The target is a four helix bundle protein: MYQDLKVYQSAMGLCVVVYRITTGFPRIERFGLVSQMRRAAVSVSSNVAEGAERHSLKEQLRFYYIARGSITELKTQLDLSQRLGYICQDSVNVTNETYKLLNGLIRSVNYRIKQQAEPVTSNQ

The starting binder is a nanobody, numbered sequentially along its chain: DVQLVESGGGSVQAGGSLRLSCAASGKTSGIVVYGWFRQAPGKEREGVAAGWVGLSTPYYADSVKGRFTVSLDNAENTVYLQMNSLKPEDTALYYCAAKGARFGSRSLSLDGWYWGQGTQVTVSS

Predicted complex (target, then binder):
Amino acid sequence: MYQDLKVYQSAMGLCVVVYRITTGFPRIERFGLVSQMRRAAVSVSSNVAEGAERHSLKEQLRFYYIARGSITELKTQLDLSQRLGYICQDSVNVTNETYKLLNGLIRSVNYRIKQQAEPVTSNQ
Amino acid sequence: DVQLVESGGGSVQAGGSLRLSCAASGKTSGIVVYGWFRQAPGKEREGVAAGWVGLSTPYYADSVKGRFTVSLDNAENTVYLQMNSLKPEDTALYYCAAKGARFGSRSLSLDGWYWGQGTQVTVSS
Repeated sequence: MYQDLKVYQSAMGLCVVVYRITTGFPRIERFGLVSQMRRAAVSVSSNVAEGAERHSLKEQLRFYYIARGSITELKTQLDLSQRLGYICQDSVNVTNETYKLLNGLIRSVNYRIKQQAEPVTSNQ
Repeated sequence: DVQLVESGGGSVQAGGSLRLSCAASGKTSGIVVYGWFRQAPGKEREGVAAGWVGLSTPYYADSVKGRFTVSLDNAENTVYLQMNSLKPEDTALYYCAAKGARFGSRSLSLDGWYWGQGTQVTVSS
């Protein structure tokens, strides 16, 4: 079940943190950074869940790469938020756990794809 | 503003356990970090643990690592400190602390925290 994945649980926690962080942003950001950052955070957990439910390993990987792109987008938005003075430097790092876990999952799926694709050869 | 009320302090023999609670009220939706600090008689207040709301990996001071566990109930706005294997040097007034988004950091520096009034923990030999 995708709910049992460490990366999914971490991504849901990241959503909570991002919602709380952006609650403190200036009102002028309501339809700017607040909206964009919350969308990026939700996209991480959503694409992890979507990928985990795919039967094909290649389809799983496609969704996991989309999730990783959303983490990178969110990291950029956090960095910008720090440069604008909305958050402190340590807040920029809230994505790190989810990013590490997602990369581990991607590596695992890639390894499984290679195992399926490698031919058996007697001369090698 | 945010109000923090600690409970669960008391006296215990060395090797024992206590569970501290901290209820948060007021403008809690903007709180991104909860932490615990302590102050022993004649010493400066020191950080014990801190964690991001929603994230699973708290930061712990080296002196308590492996013995203390922070947890958070987001629905109840309550943070806990489970203290196991207590030692006489853990005797202190324990403070709950919270930070809003602008100061959000797991750093155990004293700046930027909202503070509770503290709960006494006494560990006898």

All structures and effects on binding described here are computed estimates, and none has been tested by experiment.

The first candidate carries R102L and S105E in the binder's CDR3, a pair expected to lower affinity for the target sharply. In the starting design, R102 only grazes target residues G85, Y86, I87 and C88, while S105 rests against target D90 and hydrogen bonds to it. The edited binder has no reliably predicted pose. A glutamate beside D90 would replace a hydrogen bond donor with a repelling negative charge, a plausible cause, although the two edits cannot be separated.

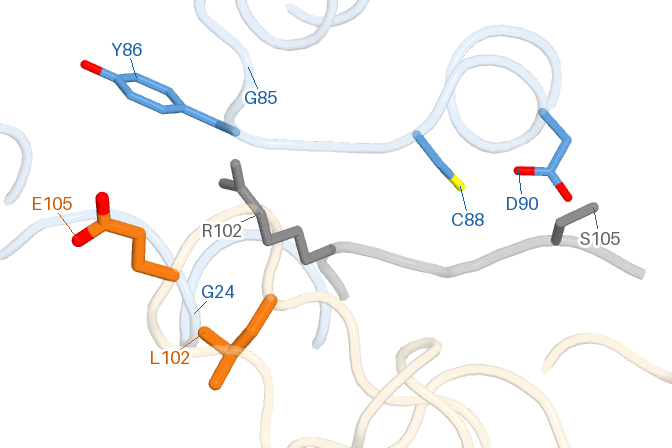
R102L and S105E near target G85, Y86, C88 and D90, with old side chains in gray, new ones in orange and target residues in blue. Throughout, dashed lines are the polar contacts of just the one model drawn; a bond that most other predictions lack is treated as absent in the text.

Variant V53L with F103P, assessed against the target, shows a large predicted loss in affinity. Binder V53, in CDR2, lies against target R20, and F103, in CDR3, brushes target C88. After the edits, the model cannot place the binder with confidence. Leucine may crowd R20, or proline may bend CDR3 out of shape.

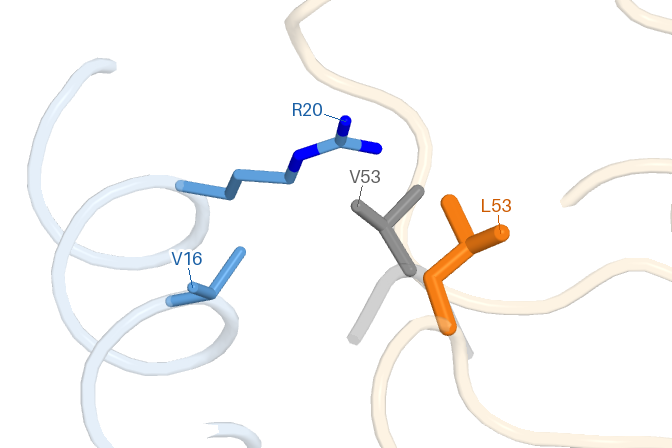
V53L beside target V16 and R20.

In this model, F103L alone appears to leave the binder much worse at binding the target. No dependable pose emerges, and the faint original contact with target C88 does not explain so large an effect. Perhaps the aromatic ring supports the binder's own loop.

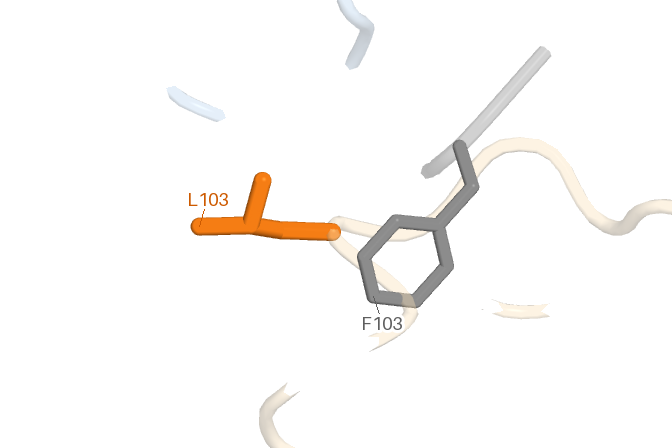
F103L overlaid on the earlier design's pose, with no target residue near enough to draw.

W52I in the binder is expected to lower affinity for the target. This CDR2 tryptophan spreads across target V17, D90, S91 and V94, bridging two helices. With isoleucine, the binding arrangement becomes uncertain. The likely lesson is that being hydrophobic is not enough here, since a small branched side chain cannot cover the area of a broad, flat ring.

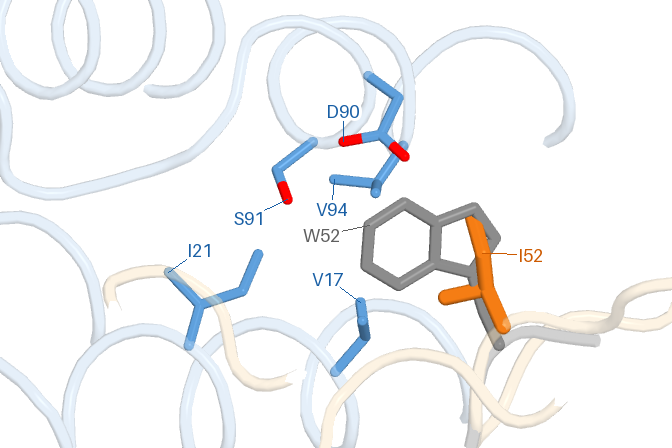
W52I among target V17, I21, D90, S91 and V94.

For variant L55I with G104N, the prediction is a large loss in affinity. Binder L55, in CDR2, fills a nonpolar patch formed by target G13, V17 and V94, while the backbone of G104, in CDR3, hydrogen bonds to target S91. The variant finds no convincing pose. Isoleucine branches closer to the backbone than leucine, and asparagine adds polar bulk where there was no side chain, so either could spoil the fit.

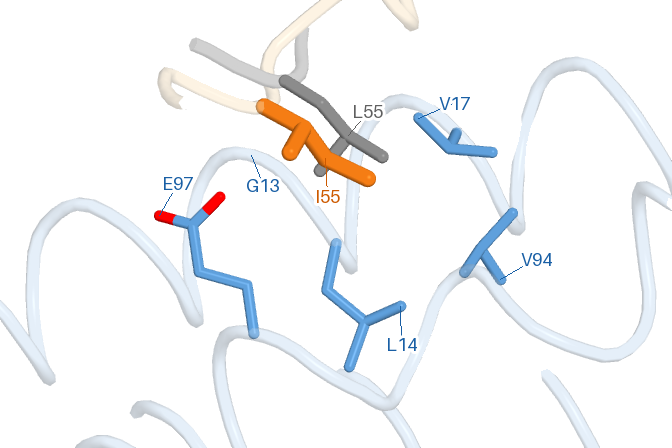
L55I with target G13, L14, V17, V94 and E97.

As modelled, L55Y leaves the binder worse at binding the target. Leucine's contacts with target G13, V17 and V94 give way to an arrangement too uncertain to interpret. A glycine in a helix leaves a shallow hollow on its surface, and tyrosine may be too long and rigid for the one at G13.

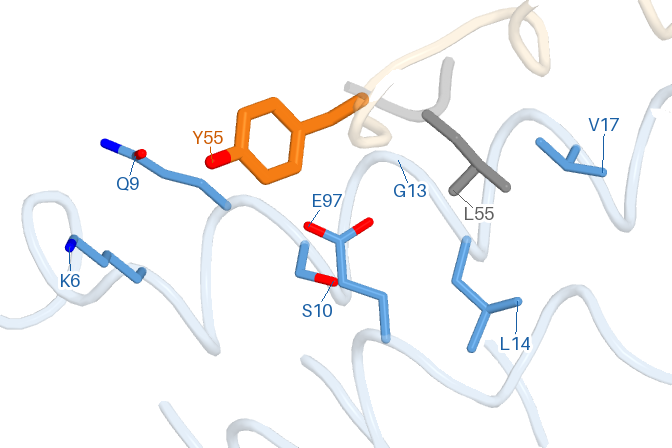
L55Y with target residues including S10, G13, L14, V17 and E97.

V32P in the binder's CDR1 is expected to raise affinity for the target. Valine touches target R20 and I21, whereas proline keeps only I21. The gains appear elsewhere: binder W52 now also reaches I21, and binder R106 forms a salt bridge with target D90. Proline restricts the backbone, so it may hold CDR1 in a shape that lets the other loops settle more closely. This candidate replaces the starting sequence as the best design so far, and V32P is carried forward.

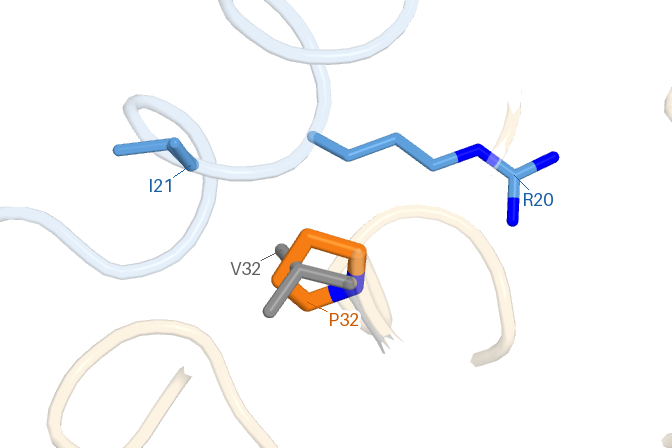
V32P beside target R20 and I21.

Variant T28Y with W52N, compared with the V32P design, gives a large predicted loss in affinity. Binder T28, in CDR1, hydrogen bonds through its backbone to target R20, and W52 covers target V17, I21, D90, S91 and V94. The variant cannot be positioned reliably. Tyrosine could in principle keep a backbone bond, while asparagine cannot replace a large ring. That makes W52N the likelier culprit, consistent with W52I, though it is not tested alone.

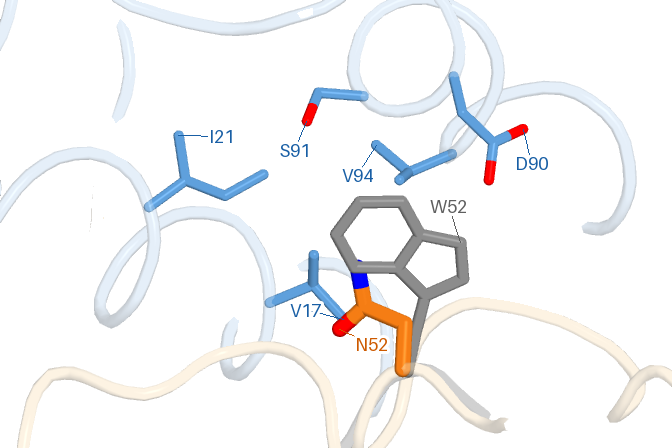
W52N overlaid on the earlier design's pose, with target V17, I21, D90, S91 and V94.

In this model, L55I as a single edit appears to make the binder worse at binding the target. In the best design so far, leucine contacts target V17 and V94, while isoleucine keeps only V17. The two side chains have the same size and similar hydrophobicity, which points to shape: leucine's more distant branch seems better able to reach both helices.

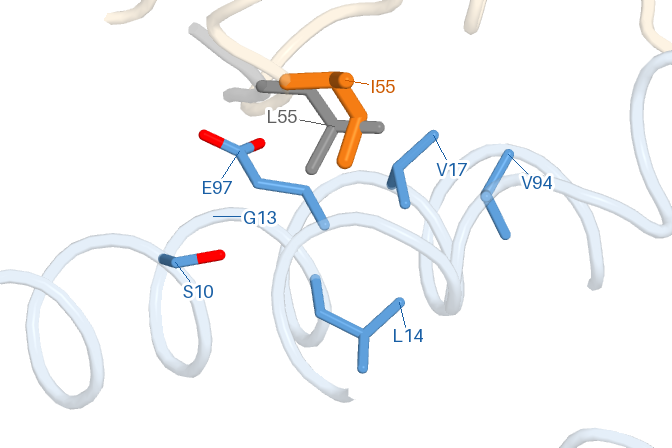
L55I with target S10, G13, L14, V17, V94 and E97.

V53K in the binder is expected to lower affinity for the target greatly. Valine sits against target R20, and the lysine variant yields no trustworthy pose. An arginine offers a nonpolar stem but ends in a positive charge, so a neighboring lysine probably brings repulsion as well as extra length.

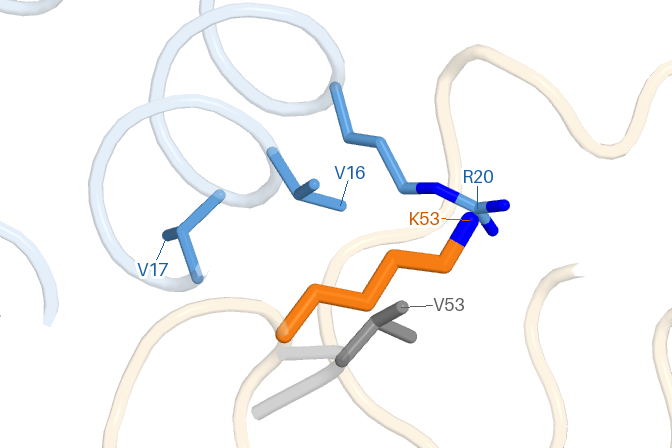
V53K overlaid on the earlier design's pose, with target V16, V17 and R20.

Variant G30P with L55F comes out with a large computed loss in affinity. Binder G30, in CDR1, just skims target R20 and T23, while L55 lies on target V17 and V94. The model does not settle on a complex for the variant. Proline may forbid a backbone shape that glycine allows, and phenylalanine may fit poorly, as tyrosine seems to. Their shares of the loss are unknown.

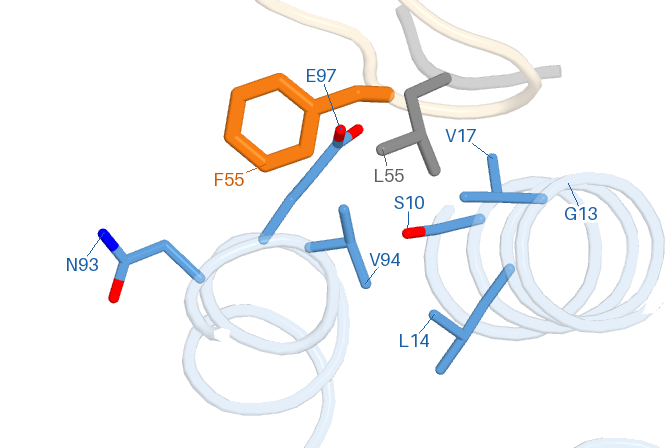
L55F overlaid on the earlier design's pose, with target residues including G13, L14, V17 and V94.

In the model, L55Q with R102I leaves the binder far worse at binding the target. Before the edits, L55 contacts target V17 and V94, and R102 shares a backbone-to-backbone hydrogen bond with target C88. Afterwards there is no credible pose. Glutamine would put a polar amide on a nonpolar patch, and isoleucine would remove a charge and could alter the CDR3 backbone. Either or both may be responsible.

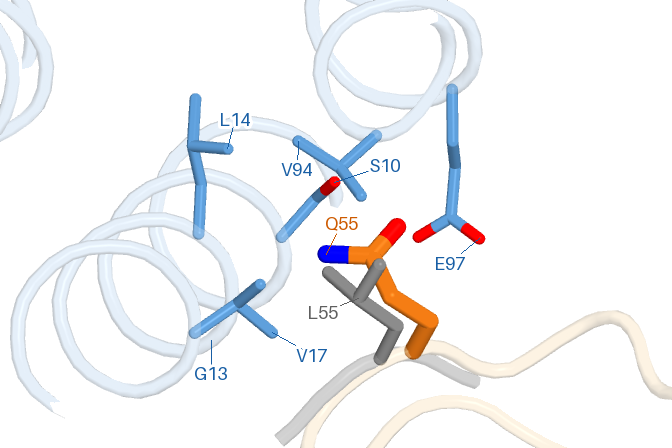
L55Q with target S10, G13, L14, V17, V94 and E97.

R102K in the binder is expected to raise affinity for the target. Lysine preserves the positive charge and the backbone hydrogen bond with target C88, and elsewhere binder W52 gains a hydrogen bond to target D90. The unchanged local contact does not explain the gain, although a slimmer side chain may sit more easily beside the target's loop. R102K joins V32P in the best design so far.

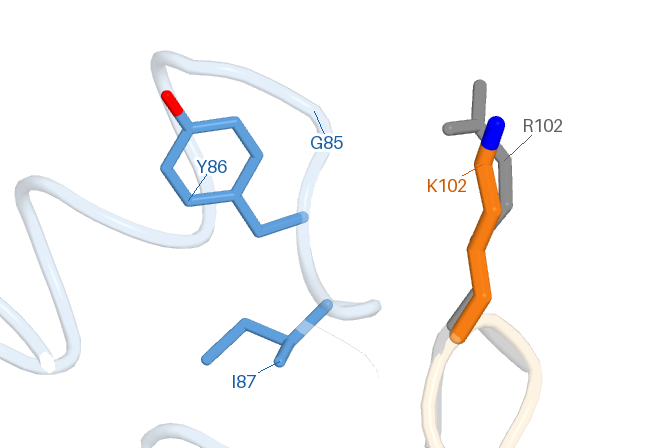
R102K near target G85, Y86 and I87.

Variant S56N with G104A, assessed against the target, shows a large predicted gain in affinity. In CDR2, N56 keeps the backbone hydrogen bond to target E97 but gives up the one made by serine's side chain. In CDR3, G104 has by now only glancing contact with target C88, D90 and S91, and A104 restores the backbone hydrogen bond to S91.

The rest of the interface shifts too. Binder P32 meets target R20 and binder L55 regains target G13, while the binder loses W52's hydrogen bond to D90, V53's contact with R20 and K102's backbone bond with C88. Alanine may steady CDR3 without much added bulk, but neither edit is isolated, and this exchange of contacts does not clearly account for the size of the gain. Both edits enter the best design so far.

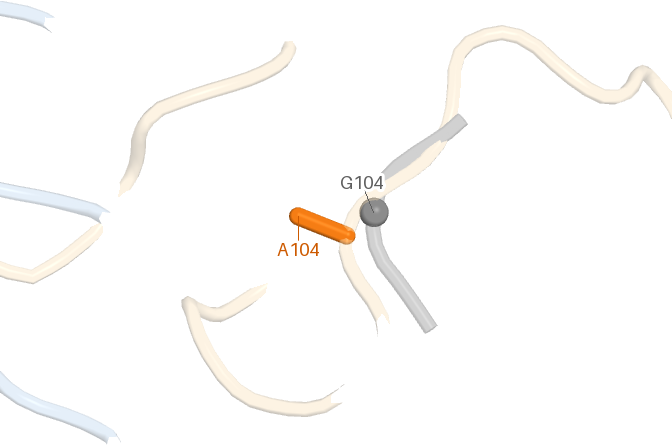
G104A, with no target residue near enough to draw.

In this model, W52Y appears to leave the binder no better or worse at binding the target. Tyrosine still covers target V17, D90, S91 and V94. It loses I21 but adds hydrogen bonds to D90 and to both the side chain and backbone of S91. Elsewhere, binder V53 and K102 recover their contacts with target R20 and C88, while binder P32 and L55 lose theirs with target R20 and G13. The changes seem to balance, and the contrast with isoleucine suggests that an aromatic face is what matters. The best design so far keeps tryptophan.

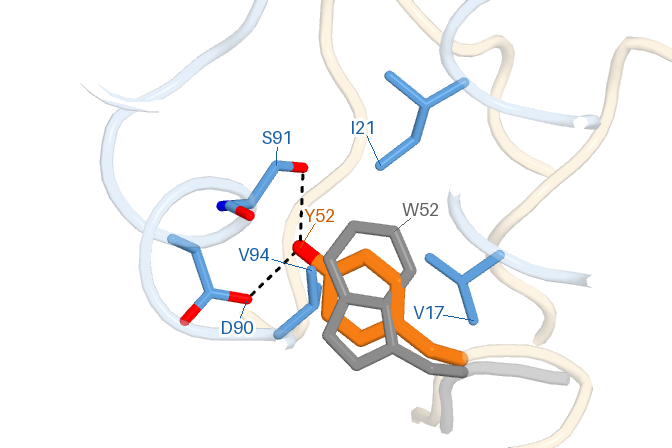
W52Y among target V17, I21, D90, S91 and V94.

S29N in the binder's CDR1 is expected to leave affinity for the target essentially intact. Serine and asparagine both make only marginal contact with target R20 and T23. One small polar residue can apparently replace another at this rim of the interface, and the edit is not carried forward.

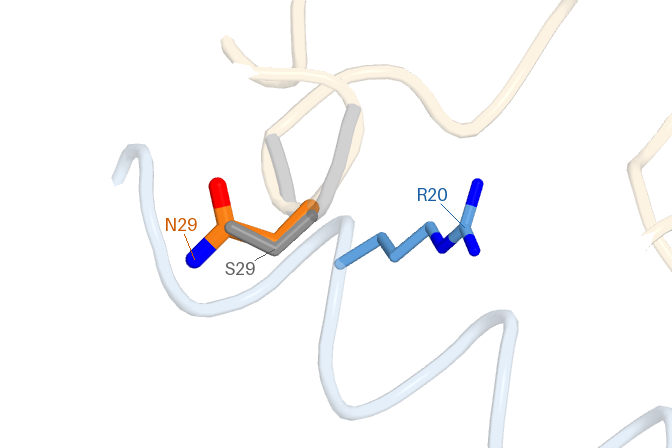
S29N near target R20.

For variant I31L, the prediction is a loss in affinity. Either residue at this CDR1 position hydrogen bonds through its backbone to target R20. Farther away, binder V53 regains contact with R20, while binder N56 loses its backbone hydrogen bond to target E97. Isoleucine may help arrange the binder's loops, so that changing its shape is felt across the interface. I31 is retained.

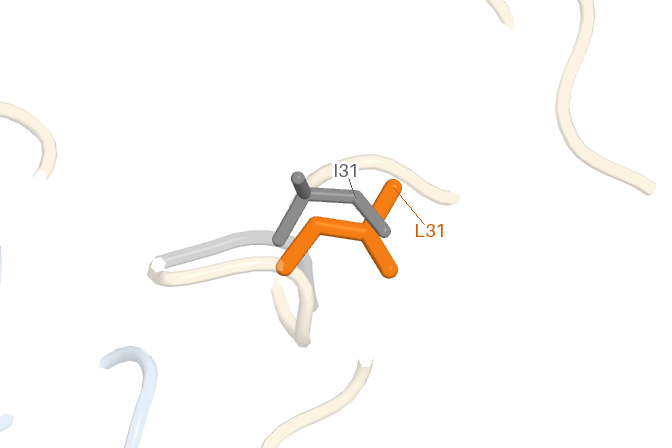
I31L, with no target residue near enough to draw.

The best design overall carries V32P, S56N, R102K and G104A. Its interface is modelled with confidence, and it is predicted to bind far better than the starting nanobody.

Its sequence is: DVQLVESGGGSVQAGGSLRLSCAASGKTSGIPVYGWFRQAPGKEREGVAAGWVGLNTPYYADSVKGRFTVSLDNAENTVYLQMNSLKPEDTALYYCAAKGAKFASRSLSLDGWYWGQGTQVTVSS

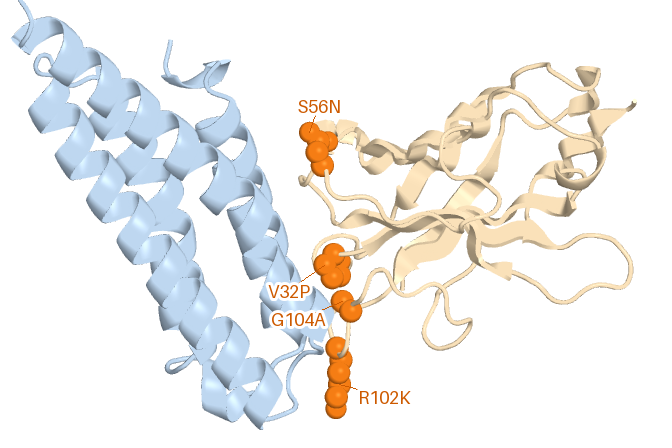
The whole final complex, with the target in pale blue, the binder in pale orange and the side chains that differ from the start as orange spheres.

Against this target, the predictions favor a nonpolar center surrounded by polar anchors. Binder position 52 calls for a broad aromatic ring over target V17, D90, S91 and V94, with tryptophan and tyrosine faring about equally. Position 55 does best with leucine, which in the final complex fits against target G13, L14, V17 and V94. Compact side chains complete the center, with binder P32 on target R20 and I21, and binder A101 on I21.

Many of the anchors come from the binder's backbone: T28 and I31 bond to target R20, N56 to target E97, A104 to target S91, and R106 to target D90. Binder R106 also forms a salt bridge with D90, and binder T57 rests against E97. This reliance on the backbone may be why residues that shape the loops matter so much. The models favor isoleucine at 31, proline at 32, lysine at 102, phenylalanine at 103, and asparagine at 56 together with alanine at 104.

The predictions argue against giving up the ring at binder position 52, changing leucine's shape at 55, or placing a positive charge at 53 beside target R20. On weaker evidence from a paired edit, they also discourage a negative charge beside target D90. Finally, they warn against assuming that light contact makes a binder residue free to change: S29 tolerates a conservative edit, whereas F103 does not.